The target is an OB-fold domain-containing protein from an Actinomycetota bacterium, and the sequence used here may be a single domain of it. The binding site spans several strands, the loops around them and some helical residues.

Target sequence: MKTSDATHDRRPLEPPELVYLKGETRCHYTWSTGEVVGSFLGALRDHARILGAVCSGCGRVAVPPLSYCEECCSAMEDYREVGPRGVVMSWTRVAAGFPDAPLPAPFRYVLVKLAGADTSLLHLAPDDERVVVGATLHPEFRKVRRGAITDIKWFVPDESAEERTREQ

The starting design, an 81-residue minibinder: GNVAFLKNAEEFAKSMLIFFRMFGIEIELISEEEEDEEDEEEEEDEEEDDYIYMYVFRINGPYKMYLYFKKDGNFEMDVHH

Predicted complex (target, then binder):
Amino acid sequence: MKTSDATHDRRPLEPPELVYLKGETRCHYTWSTGEVVGSFLGALRDHARILGAVCSGCGRVAVPPLSYCEECCSAMEDYREVGPRGVVMSWTRVAAGFPDAPLPAPFRYVLVKLAGADTSLLHLAPDDERVVVGATLHPEFRKVRRGAITDIKWFVPDESAEERTREQ
Amino acid sequence: GNVAFLKNAEEFAKSMLIFFRMFGIEIELISEEEEDEEDEEEEEDEEEDDYIYMYVFRINGPYKMYLYFKKDGNFEMDVHH
């Protein structure tokens, strides 16, 4: 048993996630995830696979992985592959570039609900009119990967019927 | 209801923080405001309130990113120096 609290008590001893979810001060929006983030990035680098963390208490699958579950504050110590396809939940268009932007403008940020995940992953997408709420996207992985979130270049809409016909 | 709607906005904002940090960009949420002021906005014209919630982040020094959560469930983003 990783922690004695996990067997009969669903809450960690100090559950800052629970306090945050109640709308209190959000001085720690993201929690320490060093080893968990390393596993996520390692899977991108080594296998072109996207992992979510699995809550030991409730089974919720979070992507990107977190150290603690947002719902029950139990440790998230197991991993599960998610996606690779996902559905656009929300998006925003970046019309003008800014220093250190991940892509030249215009482009989109997309919130993608990957198959098998209970949370959504924010990533990049081309400025393509097909990238709208409800659209299905798939990741385009870079050929050379470094263990970074940008090992996924971006998420792209699925091939259209016209594109499929042209490939013949 | 309203709580579920705002929770979707919160998910986008949280995801932005996570993404930027994984991208290697310093980012901090510095303010947020609920702007469901439909009653206030028709003074000028038909342009409904542009957003119902706003997040402001500081990114890599002097830049601020404004995320405006709109009634249609999407965000509008502006980055300023």
């Amino acid at each position: 048993m990783k922690t004695s609290d996990a067997t009969h008590d669903r809450r960690p001893l100090e559950p800052p996630e629970l306090v945050y979810l109640k709308g209190e001060t959000r001085c720690h929006y993201t929690w320490s995830t060093g080893e968990v983030v390393g596993s996520f990035l390692g899977a991108l680098r080594d296998h072109a696979r996207i992992l979510g963390a699995v809550c030991s208490g409730c089974g919720r699958v979070a992507v990107p992985p977190l150290s603690y579950c947002e719902e029950c504050c139990s440790a998230m110590e197991d991993y599960r592959e998610v996606g690779p396809r996902g559905v656009v939940m929300s998006w925003t268009r970046v019309a003008a570039g800014f220093p250190d932007a991940p892509l030249p403008a215009p482009f989109r940020y997309v919130l993608v609900k990957l198959a098998g995940a209970d949370t959504s992953l924010l990533h990049l997408a081309p400025d393509d009119e097909r990238v709208v709420v409800g659209a299905t996207l798939h990741p385009e992985f870079r050929k050379v990967r470094r263990g970074a979130i940008t090992d996924i270049k971006w998420f792209v809409p699925d091939e259209s019927a016209e594109e499929r016909t042209r490939e013949q | 209801g309203n709580v579920a709607f705002l929770k979707n906005a919160e998910e986008f904002a949280k995801s932005m923080l996570i993404f930027f940090r994984m991208f290697g960009i310093e980012i901090e949420l510095i303010s947020e405001e609920e702007e469901d002021e439909e009653d206030e906005e028709e003074e000028e014209d038909e342009e409904e309130d542009d957003y119902i919630y706003m997040y402001v982040f500081r990114i890599n020094g002097p830049y601020k990113m404004y995320l405006y959560f709109k009634k249609d469930g999407n965000f509008e983003m502006d980055v300023h120096h």

All structures and binding outcomes here come from computed models of the complex, not from measurement. Each round changes the binder's parent sequence, meaning the best design so far. Residues belong to the binder unless marked as the target's.

## Round 1: F75V

How would binding to the target shift if the binder took on F75V?

Result: It would probably strengthen greatly, and this variant becomes the parent sequence. In strand 4, valine keeps phenylalanine's packing and backbone hydrogen bond with target T92. The binder shifts, and N74 leaves target W91. A compact, β-branched side chain may seat the strand better, though the contacts alone do not explain the gain.

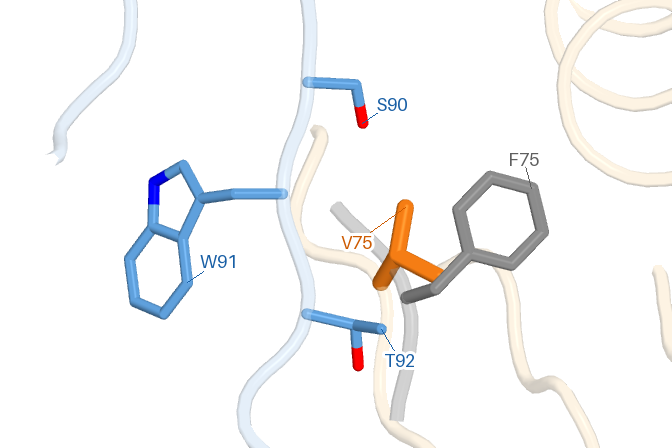
F75V beside target S90, W91 and T92, with the old side chain gray, the new one orange and target residues blue. Dashes in these pictures mark polar contacts in a single prediction; the text counts only contacts that most of the models share.

## Round 2: M16Y/R21F/F23W/I25K

Is the M16Y/R21F/F23W/I25K variant a weaker or stronger partner for the target?

Result: Far weaker, the models suggest, so the parent sequence stays. In helix 1, M16 originally rests on target Y109 and L122, and F23 on target P102, I149 and T150. The variant has no reliably predicted placement. Larger rings may crowd this face, but no single change can be blamed.

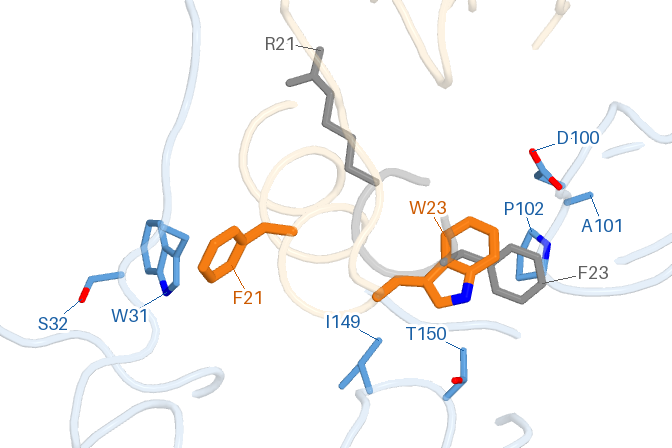
F23W and R21F, with target W31, D100, P102, I149 and T150.

## Round 3: K14V/Y55V/E76L/V79W

Would K14V/Y55V/E76L/V79W strengthen how the binder grips the target?

Result: No, the predicted grip weakens, and the changes are dropped. Valine at helix position 14 gives up lysine's salt bridge to target E70 and its packing on target L21 and W31. In strand 4, W79 gains backbone hydrogen bonds to target A96 and G97, while I59 loses target F98. The lost contacts may outweigh the new ones.

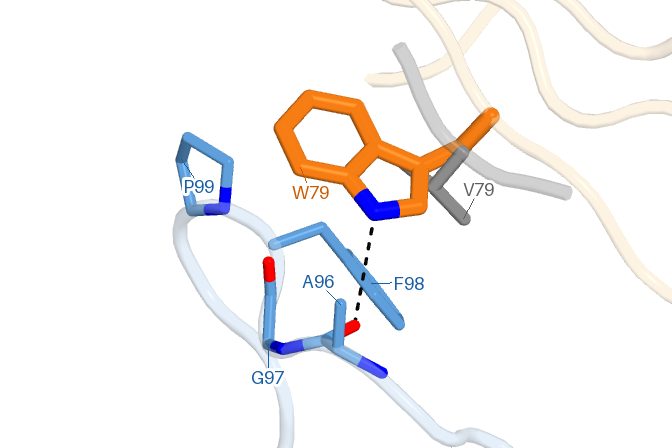
V79W beside target A96, G97, F98 and P99.

## Round 4: E10Q/M22V/I25N/E32Y

Does E10Q/M22V/I25N/E32Y make this a better binder?

Result: No, it is predicted to be worse, and the parent sequence stands. At helix position 22, valine keeps methionine's contact with target I149 but trades target F40 for W31, perhaps for lack of reach. Y32 loses glutamate's hydrogen bond to the backbone of target K22, and N60 loses its bond to target D100.

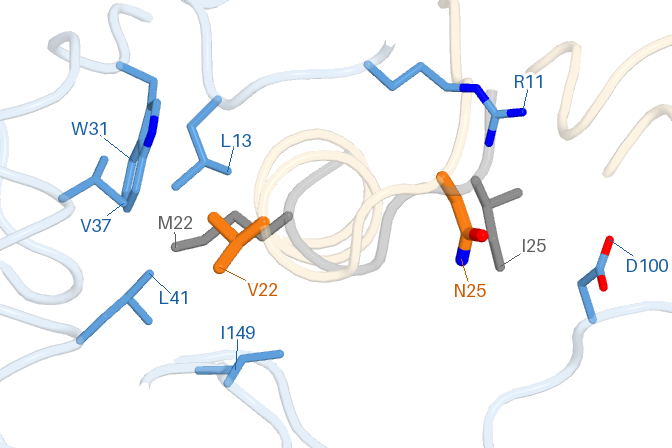
M22V and I25N, with target W31, V37, L41, D100 and I149.

## Round 5: K7L/E10R/I59L/V75I

What is the expected binding outcome of K7L/E10R/I59L/V75I?

Result: Probably unchanged binding, so nothing carries forward. L59 still meets target F98, and I75 holds target T92 as valine does, suggesting that similar aliphatic side chains are interchangeable here. Neither L7 nor R10 makes steady contact.

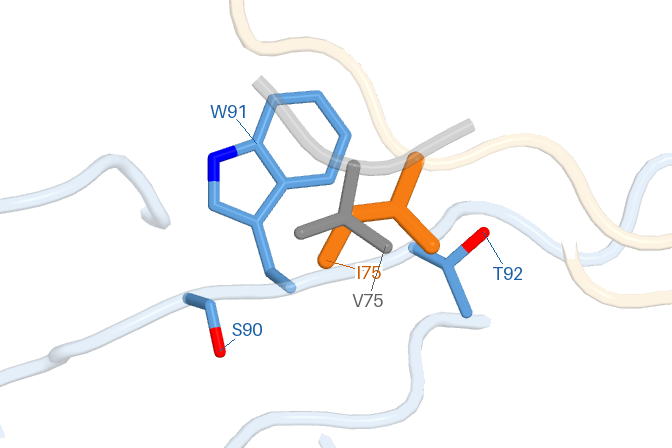
V75I beside target S90, W91 and T92.

## Round 6: S15A

Does S15A push the binder's affinity up or down?

Result: Neither direction, by the prediction, and serine stays. Serine in helix 1 lies against target L122, whereas alanine only grazes it. The K14 salt bridge to target E70 also disappears, which hints that this bridge alone is not essential.

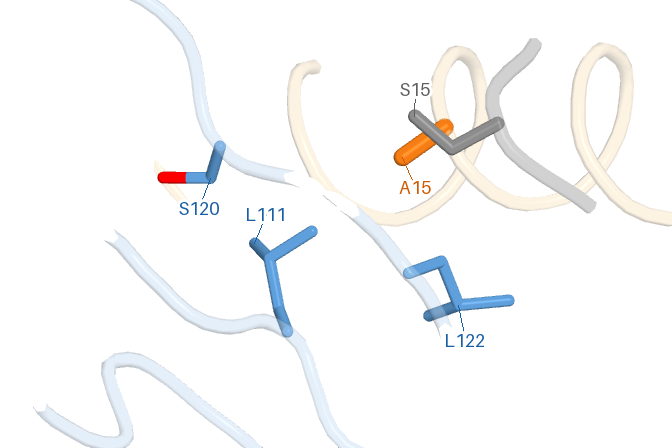
S15A beside target L111, S120 and L122.

## Round 7: E11Q/A13I/M22L/F23Q

How would binding shift with E11Q/A13I/M22L/F23Q?

Result: It would probably not shift, and the parent sequence remains. Q11 loses glutamate's hydrogen bond to the backbone of target S120, but S15 picks one up, possibly compensating. L22 and Q23 both keep target I149 while losing their other packing, so a ring at 23 seems optional.

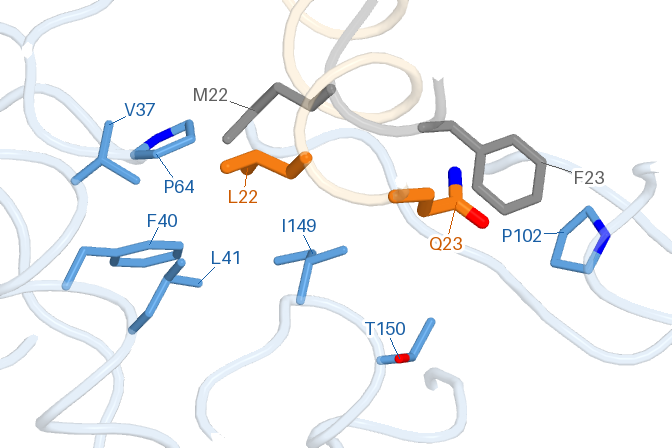
M22L and F23Q, with target F40, P102, I149 and T150.

## Round 8: F12P/F19A/F20I/F23L

Is F12P/F19A/F20I/F23L a weaker or stronger partner?

Result: Much weaker in the model, so it is discarded. In the parent sequence, F12 covers target S90 to T92, L111 and L122, while F19 covers target Y109, L122 to L124 and I149. Their replacements abandon these contacts and the binder sits differently, with L23 taking over much of F19's site. Lost hydrophobic bulk is a likely cause, and proline may also distort helix 1.

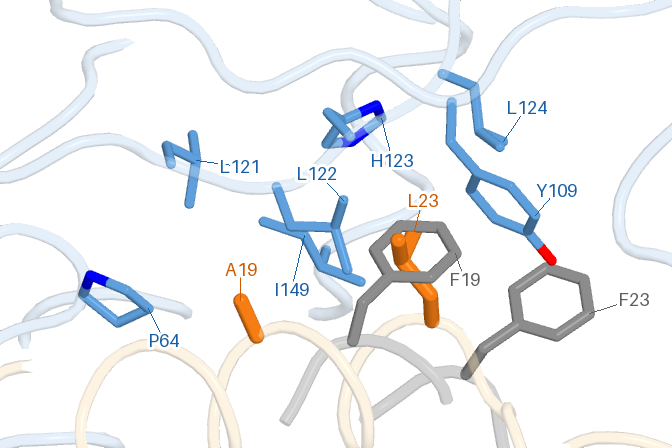
F23L and F19A, with target P64, Y109, L122, H123, L124 and I149.

## Round 9: K14R/S15Q/F23L

Would K14R/S15Q/F23L strengthen the grip?

Result: Yes, predicted binding strengthens, giving a new parent sequence. R14 retains the salt bridge to target E70, and L23 keeps target P102 and I149. Q15 reaches beyond serine's contact with target L122 to pack on target L111 and S120, also hydrogen bonding to the latter's backbone. That longer polar side chain may help, although its effect is not isolated.

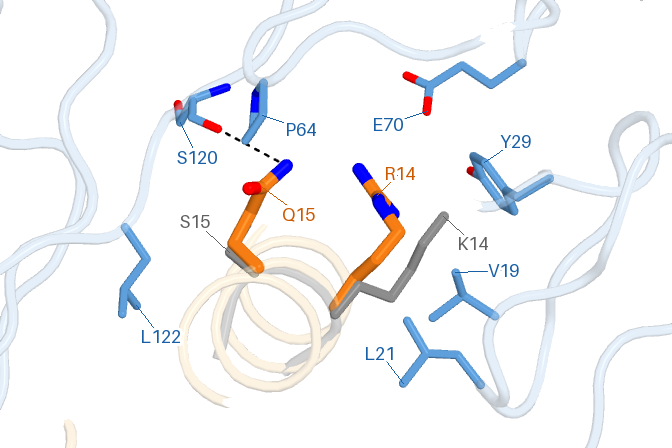
S15Q and K14R, with target L21, E70, S120 and L122.

## Round 10: V79I

Does V79I make this a better binder?

Result: No, it is predicted to be no different, so valine stays. Both side chains lean from strand 4 onto target F98, and the extra carbon apparently adds little.

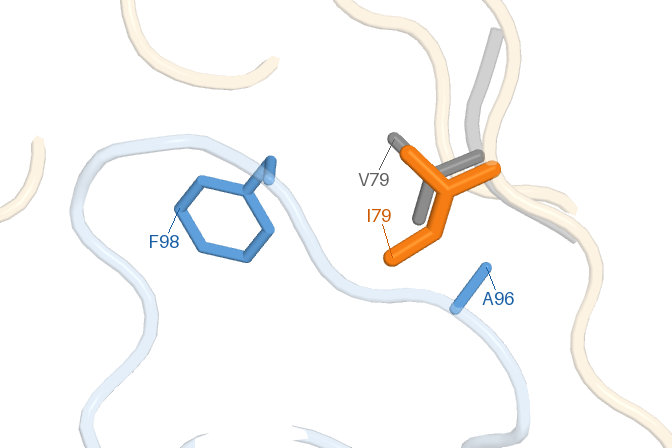
V79I beside target A96 and F98.

## Round 11: N8I/M22F/E35R/D39E

What is the expected outcome of N8I/M22F/E35R/D39E?

Result: Probably improved binding, and all four changes enter the parent sequence. F22 keeps methionine's contacts with target F40 and I149 and adds target L41 and P64. I8 only brushes the target, and R35 and E39 make no steady contact. A ring filling this hydrophobic patch is thus a plausible explanation, though it is not tested alone.

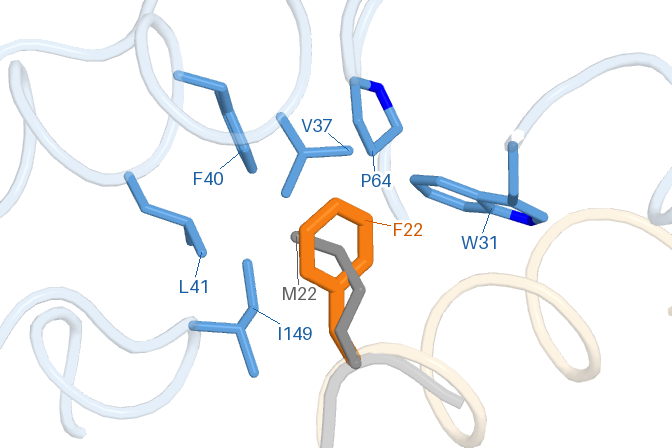
M22F beside target F40, L41, P64 and I149.

## Round 12: I18N/E76Q/M77Y

Does I18N/E76Q/M77Y push affinity up or down?

Result: Neither, the models suggest, and the parent sequence holds. In helix 1, N18 loses isoleucine's contact with target P64. In strand 4, Y77 keeps methionine's packing on target T92 and Y109, adding target V94 and a backbone hydrogen bond to target T92. These effects may cancel, or each may be small.

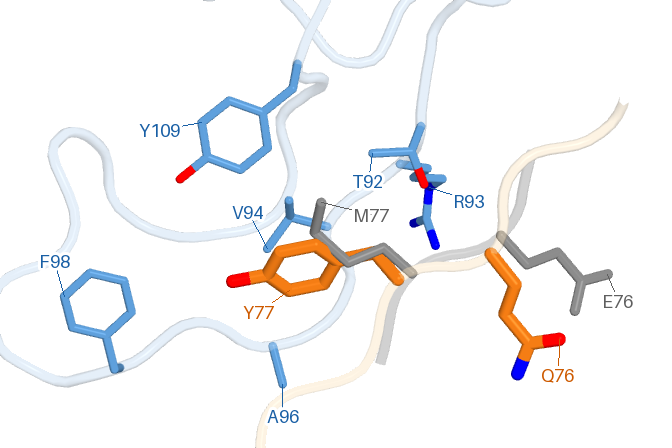
M77Y and E76Q, with target T92, V94 and Y109.

## Round 13: M77A

How would binding shift if the binder took on M77A?

Result: It would probably stay level, so methionine remains. Alanine loses target Y109, which F12 now touches, and gains a backbone hydrogen bond to target T92. Since tyrosine is also tolerated, the backbone here may matter more than side-chain size.

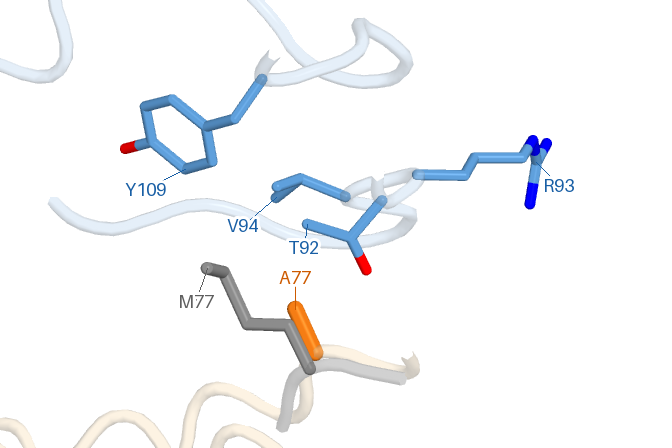
M77A beside target T92, V94 and Y109.

## Round 14: F19L

Is the F19L variant a weaker or stronger partner?

Result: Apparently neither in the model, and phenylalanine stays. Leucine loses target L124 but still meets target Y109, L122, H123 and I149. A sizeable hydrophobic side chain seems sufficient at this helix position, even without a ring.

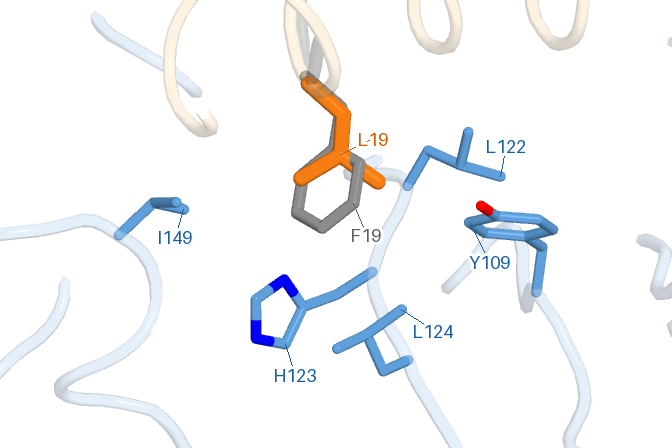
F19L beside target Y109, L122, H123, L124 and I149.

## Round 15: Y53I/N60Q/M77A/V79I

Would Y53I/N60Q/M77A/V79I strengthen the grip?

Result: Yes, the predicted grip tightens, and this becomes the parent sequence. Where loop residue N60 only skims the target, Q60 packs on target F98 and D100 and hydrogen bonds to the latter. A77 again bonds to target T92, I79 moves from target F98 to G97, and I53 makes no steady contact. M77A and V79I each look neutral alone, so glutamine's reach or the combination may be responsible.

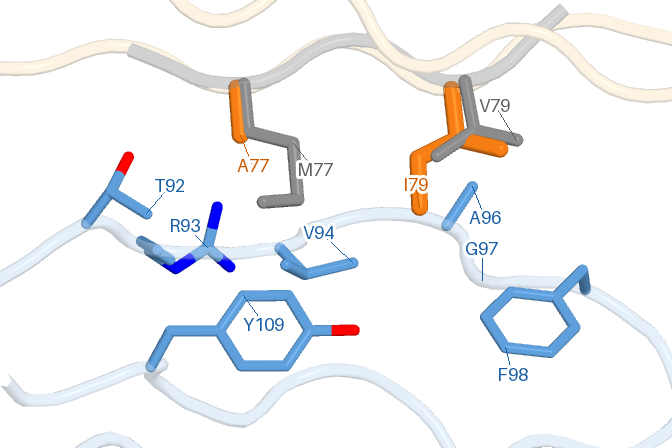
M77A and V79I, with target T92, G97, F98 and Y109.

## Round 16: Q15M/Y63I/L67K/F69Y

Does Q15M/Y63I/L67K/F69Y make this a better binder?

Result: No, it is predicted to be far worse and is set aside. M15 gains packing on target P64 and L122 but loses glutamine's hydrogen bond to target S120. In strand 3, I63 keeps tyrosine's contacts, while K67 puts a charge where leucine meets target T92. Partly burying that charge could be costly, but the changes cannot be separated.

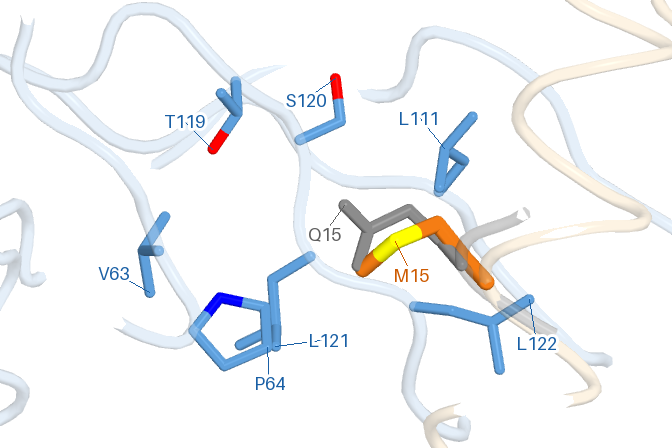
Q15M beside target P64, L111, S120 and L122.

## Round 17: F19L/R21K/I25L

What is the expected outcome of F19L/R21K/I25L?

Result: Probably unchanged binding, so the parent sequence is kept. L19 again loses only target L124, and L25 replaces isoleucine against target F98. K21 drops arginine's contact with target P16 and its hydrogen bond to the backbone of target E17, suggesting that these are dispensable.

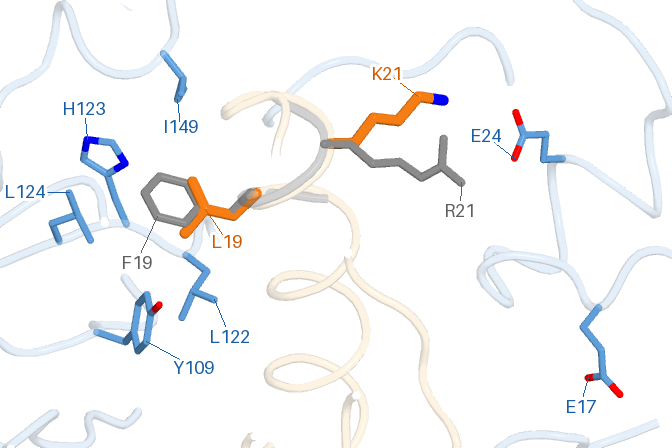
F19L and R21K, with target E17, Y109, L122, L124 and I149.

## What the target wants

The best design comes from round 15 and also carries the changes of rounds 1, 9 and 11. Its modelled interface is confident, and it is predicted to bind far better than the starting design.

Final sequence: GNVAFLKIAEEFARQMLIFFRFLGIEIELISEEERDEEEEEEEEDEEEDDYIIMYVFRIQGPYKMYLYFKKDGNVEADIHH

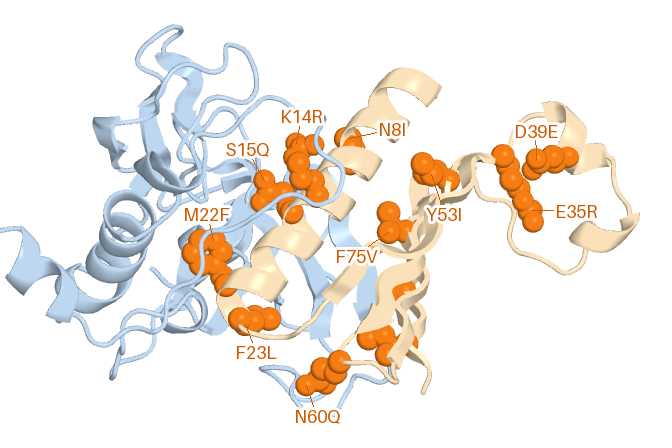
The final complex, with the target pale blue, the binder pale orange and side chains that differ from the start as orange spheres.

The predictions favor a hydrophobic face on helix 1. F12, M16 and F19 gather around target Y109 and L122, with leucine also acceptable at 19. Phenylalanine at 22 covers target F40, L41, P64 and I149, and leucine suffices at 23. Alongside this face, the favored designs have a positive residue at 14 facing target E70, and E11 and Q15 bonding to the backbone of target S120.

In strand 4, the models favor backbone hydrogen bonds from positions 75 and 77 to target T92. Valine at 75 is the clearest single gain, isoleucine also appears to fit, and 77 accepts small or large side chains. Hydrophobic residues at 25, 59 and 63 meet target F98, while Q60 reaches target D100.

The predictions discourage stripping bulk from 12 and 19 together, or enlarging 16 and 23 together. Valine at 14 or 22, tryptophan at 79, and methionine at 15 with lysine at 67 also call for caution, though each appears only among other changes.